Q: Which surface of the target does this binder cover? The target is a bacterial 6-carboxy-5,6,7,8-tetrahydropterin synthase: MFTCQKTYTDVPFAHRQHRHDGHCALIHGHNWSLTFEFGCEQLDDCGFVVDFGKLGQIKRWIGDNLDHACVFNEDDPMLPHFRELKDPSGEPVLKCHVMESCSSEGVAQHLFEVVTPIIAELTGGRAHLLSVKVDEDARNSASYRATSNELR

The starting design is a 71-residue minibinder: GLEELIARYDPELQPHFRRALRILQVAREQGKVPVVLDAVVALAMTDGKTERQQREQREFARRLREEFGGQ

Computed backbone of the complex, before any changes:
Amino acid sequence: MFTCQKTYTDVPFAHRQHRHDGHCALIHGHNWSLTFEFGCEQLDDCGFVVDFGKLGQIKRWIGDNLDHACVFNEDDPMLPHFRELKDPSGEPVLKCHVMESCSSEGVAQHLFEVVTPIIAELTGGRAHLLSVKVDEDARNSASYRATSNELR
Amino acid sequence: GLEELIARYDPELQPHFRRALRILQVAREQGKVPVVLDAVVALAMTDGKTERQQREQREFARRLREEFGGQ
Repeated sequence: MFTCQKTYTDVPFAHRQHRHDGHCALIHGHNWSLTFEFGCEQLDDCGFVVDFGKLGQIKRWIGDNLDHACVFNEDDPMLPHFRELKDPSGEPVLKCHVMESCSSEGVAQHLFEVVTPIIAELTGGRAHLLSVKVDEDARNSASYRATSNELR
Repeated sequence: GLEELIARYDPELQPHFRRALRILQVAREQGKVPVVLDAVVALAMTDGKTERQQREQREFARRLREEFGGQ
């Protein structure tokens, strides 16, 4: 199997785990790095796993959904209060993004679910997303890796 | 006030600080500062790439909590 990876640095967003009985229940932010690992059994005609110049949809999705966002569990009881805050023109003042779990592990899994179909469509199913790693900072990271079933 | 202070910070941070201040001003008018204060402060602290920027972010975060933290 051939592999390659792409890293997006300097993606600031805040999150919290509302169920935690400590500091993780408080909203806090990081300047995240997001690393996507791709793999294939057959290189394309240029000898690539994926063409890094064609990953623009991933960068746009990150910019639209995570950059300067507040990220929440979809069942966070405070979410309606964040979403209802609007300026006088009726536009939201907070960029909110929701996922099943917004822990670093949950963010990695969410990104895996979002990007997998992008790669499948881009490559006609020749290449796959193998893993997502999210770095909160230089010291702390979490990963989600494709299962055997997801690679079949 | 805080609007004047923002102009003294690193130009790369100023738009983010103005956005943070505007969000909290809107929240104050609607009685929602306690809902959003931690999120807005957290985001204001996340863009810094240099020691100076990180120091300015901590200072501005402290000033936001002083101005809005009793709301």

A: Its second and third helices cover a largely hydrophobic patch around the target's Phe82, Leu85 and Leu94, while the following loop lies by the target's Pro12 and His68. All structures and effects on binding described here are computed predictions, not laboratory measurements.

Q: What does the first round, binder Asp47 to Gly, do?

A: This loop aspartate touches target Pro12 and hydrogen-bonds to His68. The substitution ranks better and is kept. The Gly47 backbone bonds to target Asn31, and binder Arg19 bonds to the target's His68 backbone, though some hydrophobic contacts go. Glycine probably lets the loop settle differently.

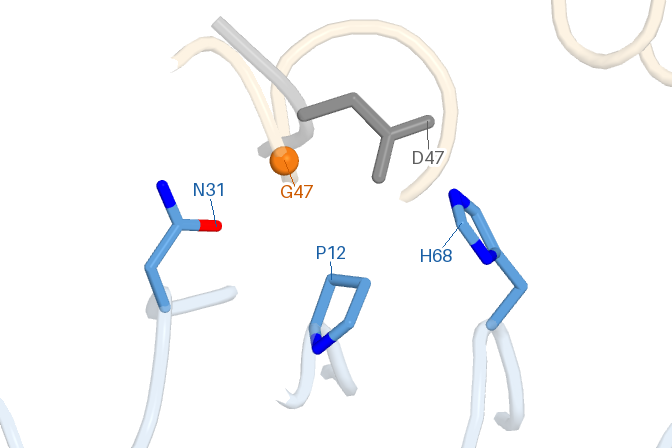
Asp47 to Gly near target Pro12, Asn31 and His68, with the old side chain gray, the new residue orange and the target blue. Here and below, any dashes link polar atoms that lie close in one sampled model; the description keeps to bonds found in a majority of the models.

Q: And Ala27 to Gly, in the binder's second helix?

A: Ala27 rests on target Leu85. The ranking hardly moves, so alanine stays. Glycine only grazes Leu85, but binder Gln30 now meets it, perhaps compensating.

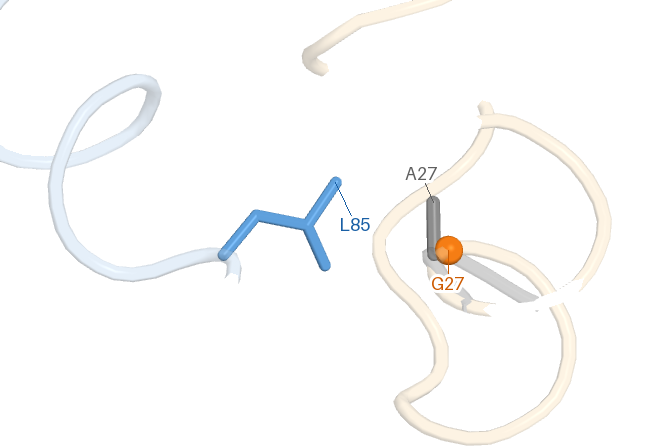
Ala27 to Gly beside target Leu85.

Q: What about Arg19 to Glu, on the same helix?

A: Arg19 hydrogen-bonds to the target's His68 backbone. The variant ranks about the same and is not kept. Glutamate merely brushes target Val93, suggesting that the bond is dispensable.

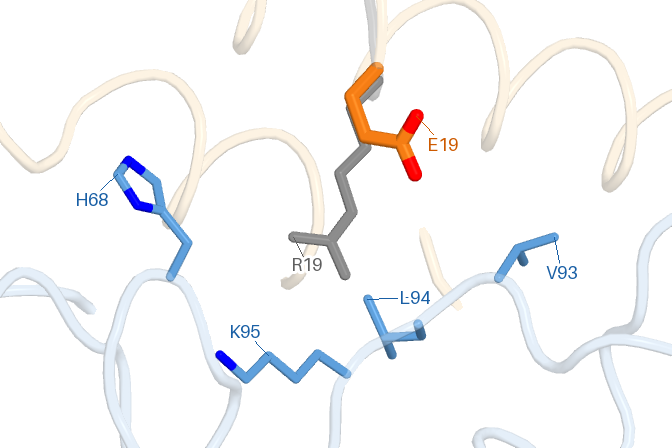
Arg19 to Glu near target His68 and Val93.

Q: How does Val36 to Leu fare, in the third helix?

A: Val36 sits against target Phe82 and Leu85. Leucine ranks worse. It keeps both contacts, but binder Arg19 loses its hydrogen bond, so the larger side chain may shift the binder's seating.

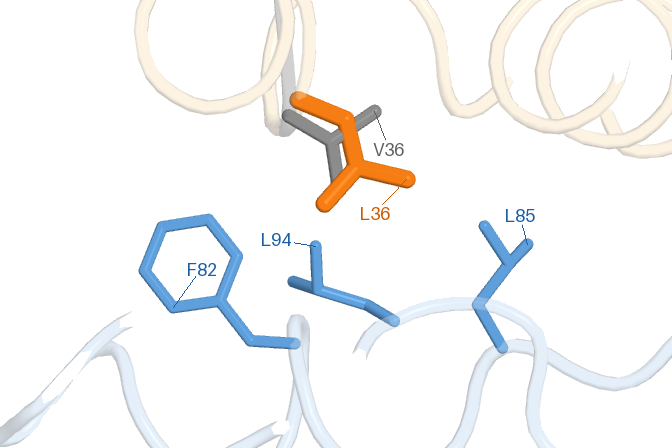
Val36 to Leu with target Phe82, Leu85 and Leu94.

Q: And Thr46 to Val, in the binder's loop?

A: Thr46 lies against target Pro12, Gly29 and His30. Valine ranks better and joins the best design so far. It touches the same residues, and a methyl in place of a hydroxyl probably suits this snug site.

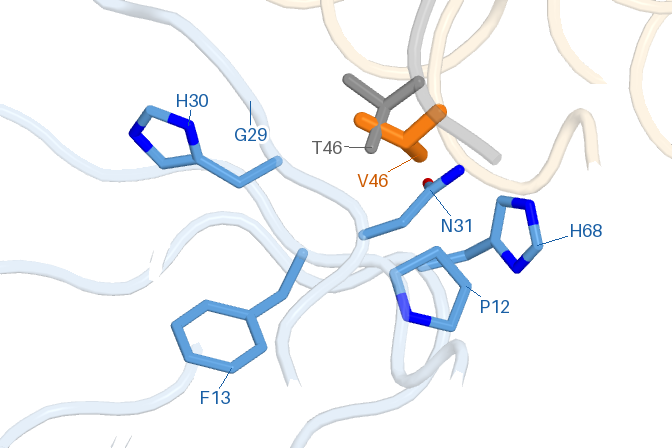
Thr46 to Val among target Pro12, Gly29 and His30.

Q: What of Gln54 to Arg, in the fourth helix?

A: Gln54 has no lasting contact with the target. The ranking is essentially unchanged, and glutamine stays. Arginine finds no partner either, which likely explains it.

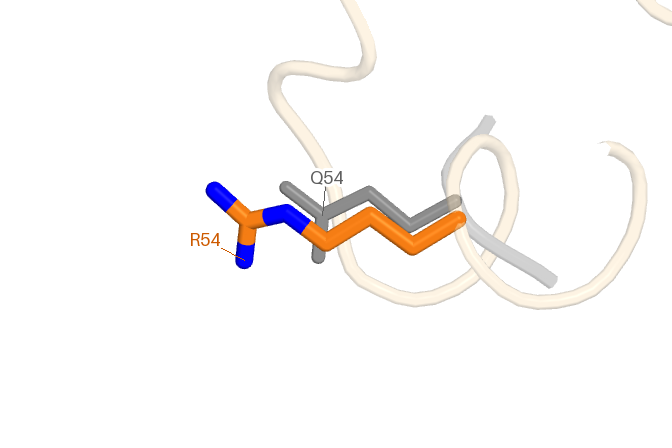
Gln54 to Arg, with no target residue close enough to draw.

Q: What happens with Gly48 to Leu?

A: This loop glycine bonds through its backbone to target Asn31. The design ranks worse. Leucine scarcely reaches Asn31, and binder Gly47 loses its bond there too. The loop may need a backbone shape that glycine adopts more easily.

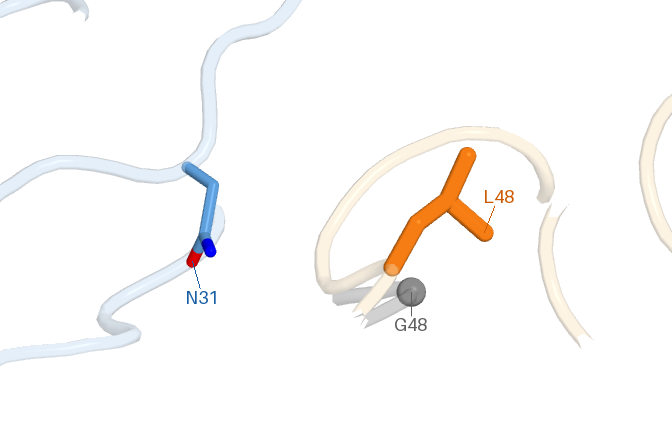
Gly48 to Leu beside target Asn31.

Q: And His16 to Gln together with Ile23 to Met?

A: In the binder's second helix, His16 touches target His68, while Ile23 meets target Val93 and Leu94. The pair ranks far worse. No reliable binding arrangement emerges, and neither substitution can be singled out.

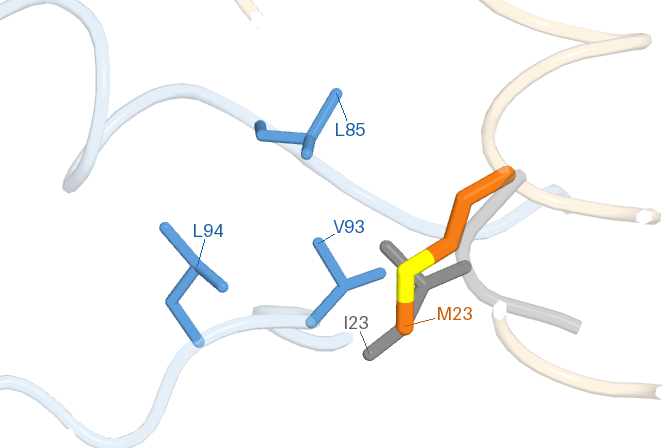
Ile23 to Met near target Leu85, Val93 and Leu94.

Q: How about Val36 to Ala with Leu43 to Asn, both in the third helix?

A: Val36 now contacts target Phe82, Leu85 and Leu94; Leu43 contacts target His68, Ala69 and Cys70. This round ranks far worse, leaving the binder's placement uncertain. Shrinking one side chain and making the other polar plausibly removes too much hydrophobic surface.

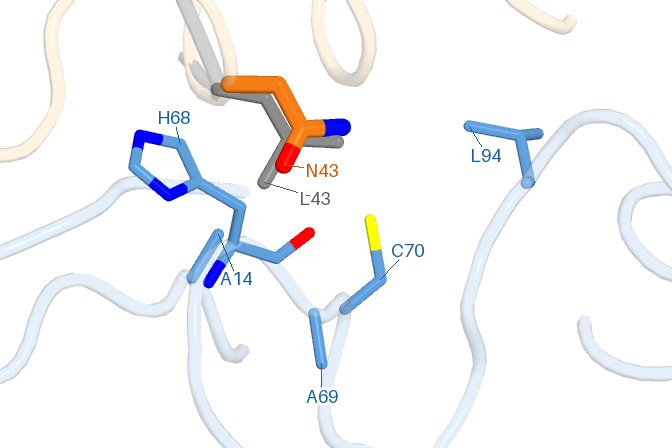
Leu43 to Asn, overlaid on the earlier pose, near target His68, Ala69 and Cys70.

Q: What does Ala27 to Phe do?

A: It replaces the methyl resting on target Leu85, and ranks far worse. The binder has no dependable position. Since glycine is tolerated, the ring is probably too large.

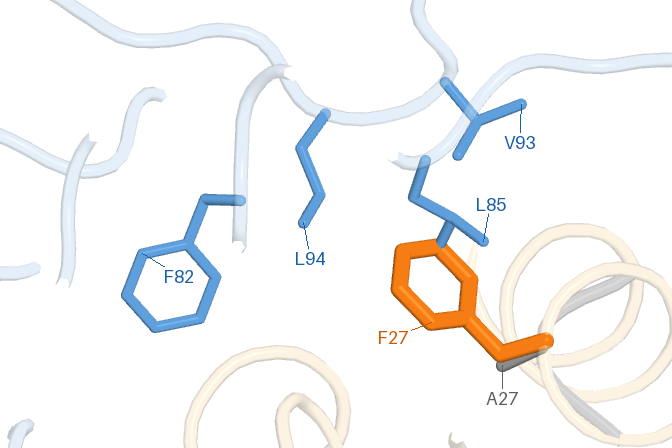
Ala27 to Phe, overlaid on the earlier pose, near target Phe82 and Leu85.

Q: And Ile23 to Asp?

A: Ile23 nestles against target Val93 and Leu94. Aspartate ranks far worse, with no convincing complex. Burying a charge against those hydrocarbon side chains is likely costly.

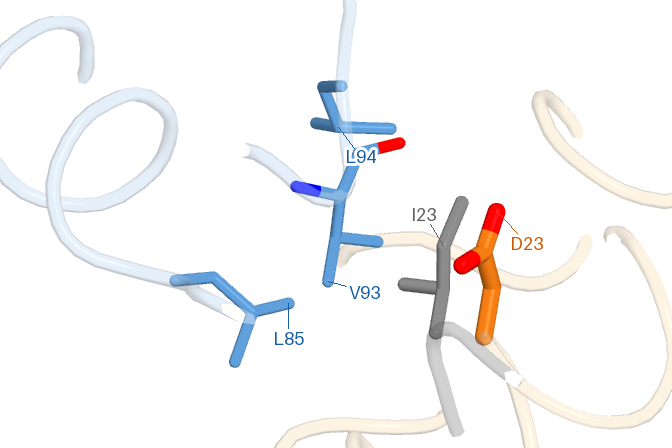
Ile23 to Asp with target Leu85, Val93 and Leu94.

Q: What comes of Val46 to Lys?

A: Val46 fits against target Pro12, Gly29 and His30. With lysine the design ranks far worse, and its docking is unclear. A site that accepts threonine and valine may lack room for a long, charged chain.

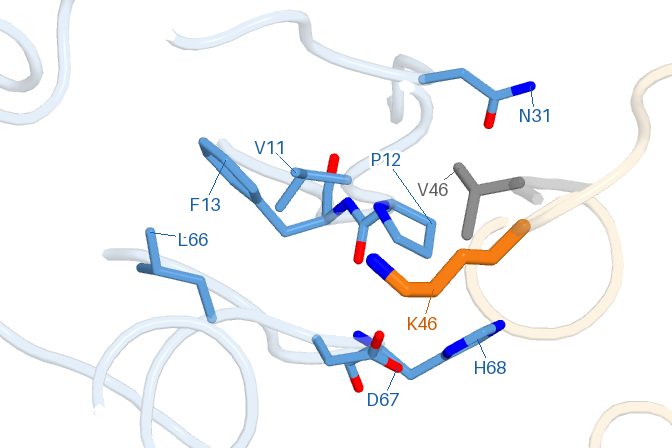
Val46 to Lys, overlaid on the earlier pose, near target Pro12, Asn31 and His68.

Q: How does Arg19 to Phe compare?

A: Arg19 supplies the bond to the target's His68 backbone. Phenylalanine ranks far worse. It only skims target Val93, but so does the tolerated glutamate, so the contacts do not explain the drop. The position may prefer a flexible, polar side chain.

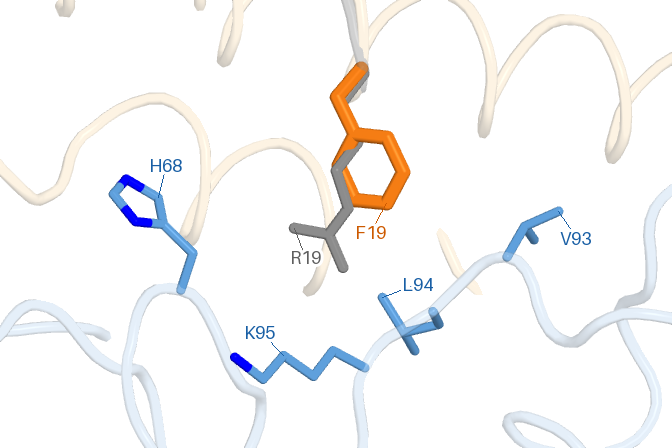
Arg19 to Phe near target His68 and Val93.

Q: And Gly48 to Ala with Lys49 to Arg, in the loop?

A: Gly48 bonds to target Asn31, and Lys49 leans on target Asp10. The combination ranks worse. Both contacts survive, though binder Ala39 leaves target Phe82. Loop strain would fit the earlier leucine result, but arginine could also contribute.

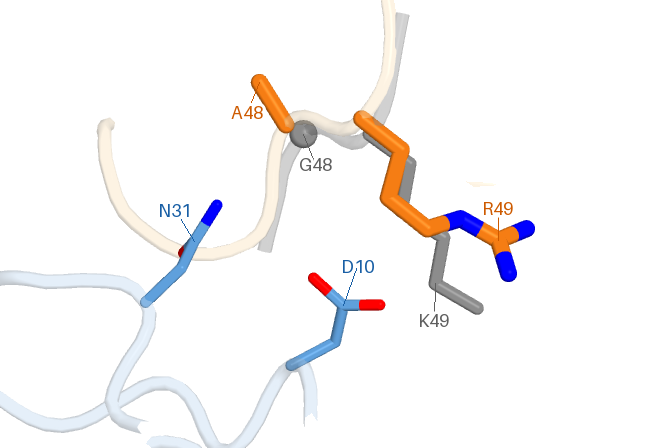
Gly48 to Ala and Lys49 to Arg with target Asp10 and Asn31.

Q: What about Lys32 to Asp, in the third helix?

A: Lys32 forms a salt bridge with target Glu84 and touches Leu85. The substitution ranks far worse, and the binder cannot be placed with confidence. Aspartate probably turns attraction to Glu84 into repulsion.

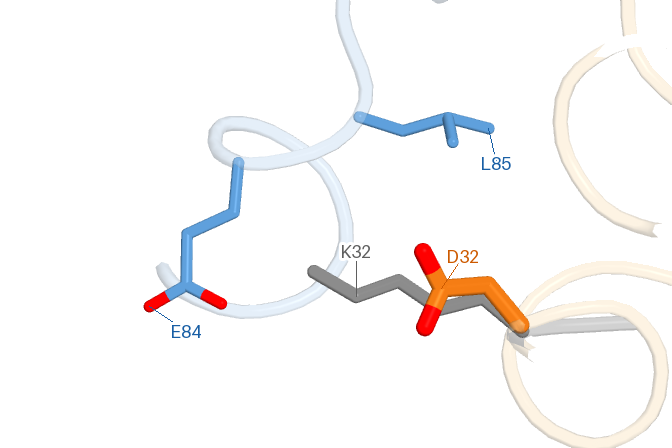
Lys32 to Asp, overlaid on the earlier pose, beside target Glu84 and Leu85.

Q: And Arg19 to Lys combined with Lys32 to Asp?

A: The original residues reach target His68 and Glu84, respectively. This too ranks far worse, without a trustworthy arrangement. Asp32 does that alone, so little can be learned about Lys19.

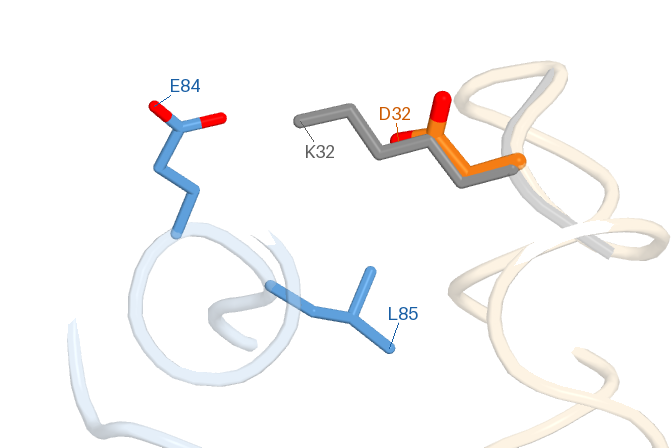
Lys32 to Asp in this pair, overlaid on the earlier pose, beside target Glu84 and Leu85.

Q: What follows from Lys32 to Met with Ala42 to Gly?

A: Lys32 pairs with target Glu84, and Ala42, further along the helix, touches target His28. Together the substitutions rank far worse. Methionine meets target His81 and Leu85 without a salt bridge, glycine makes no stable contact, and nearby packing rearranges. The lost charge or a loosened helix could be responsible.

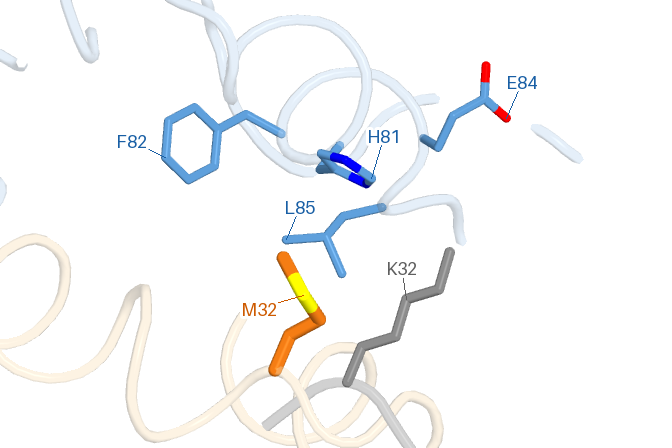
Lys32 to Met with target His81, Glu84 and Leu85.

Q: And Arg19 to Trp with Val35 to Ala?

A: Arg19 bonds to target His68, while Val35, in the third helix, lightly brushes target Met78, His81 and Phe82. The result ranks far worse and has no well-defined placement. An aromatic residue at 19 is again suspect, though its effect is not isolated here.

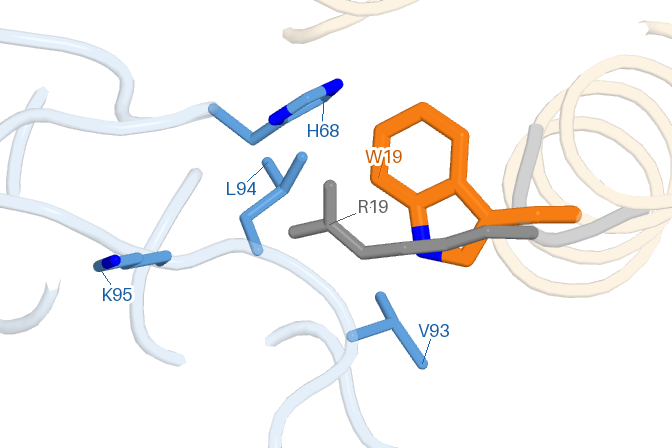
Arg19 to Trp near target His68 and Val93.

Q: What about Glu3 to Arg with Ala39 to Met?

A: Glu3, in the first helix, makes no persistent target contact; Ala39, in the third, touches target Ile27 and Phe82. This pair ranks far better, and both are kept. Methionine holds those contacts and adds target Arg16, Cys70 and Phe72, while binder Leu43 leaves target Ala69 and Cys70. Arg3 finds no partner, so methionine filling spare room is the likelier cause, although no variant separates the two.

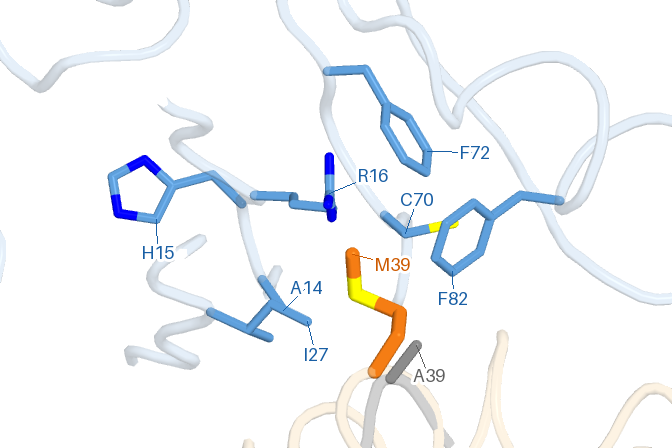
Ala39 to Met among target Arg16, Ile27, Cys70, Phe72 and Phe82.

Q: Which design is best overall?

A: The one carrying Glu3 to Arg, Ala39 to Met, Thr46 to Val and Asp47 to Gly. It ranks far better than the start, with a confidently predicted interface. Its sequence is: GLRELIARYDPELQPHFRRALRILQVAREQGKVPVVLDMVVALAMVGGKTERQQREQREFARRLREEFGGQ

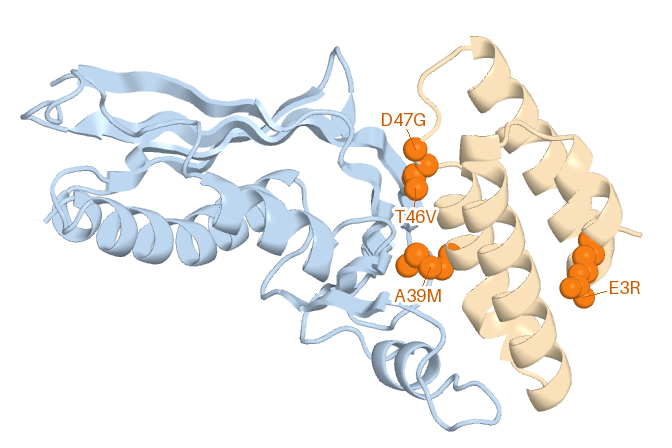
The whole final complex, with the target pale blue, the binder pale orange and the changed side chains as orange spheres.

Q: So what does this target want from a binder?

A: The predictions favor hydrophobic side chains matched to the available space: Ile23 against target Val93 and Leu94, a small residue at 27 beside target Leu85, Val36 on target Phe82, and probably a long Met39 reaching target Cys70 and Phe72. In the binder's loop, they favor compact Val46 by target Pro12, and glycines at 47 and 48 whose backbones bond to target Asn31.

Around that core, they support keeping the binder's His16 and Leu43 on target His68, though both are only changed in pairs. They also favor a polar residue at 19 and lysine at 32, although its salt bridge to target Glu84 is not a steady feature of the final design. They disfavor charge at binder positions 23 and 46, aspartate at 32, aromatic rings at 19 and 27, and extra bulk at 36 and 48.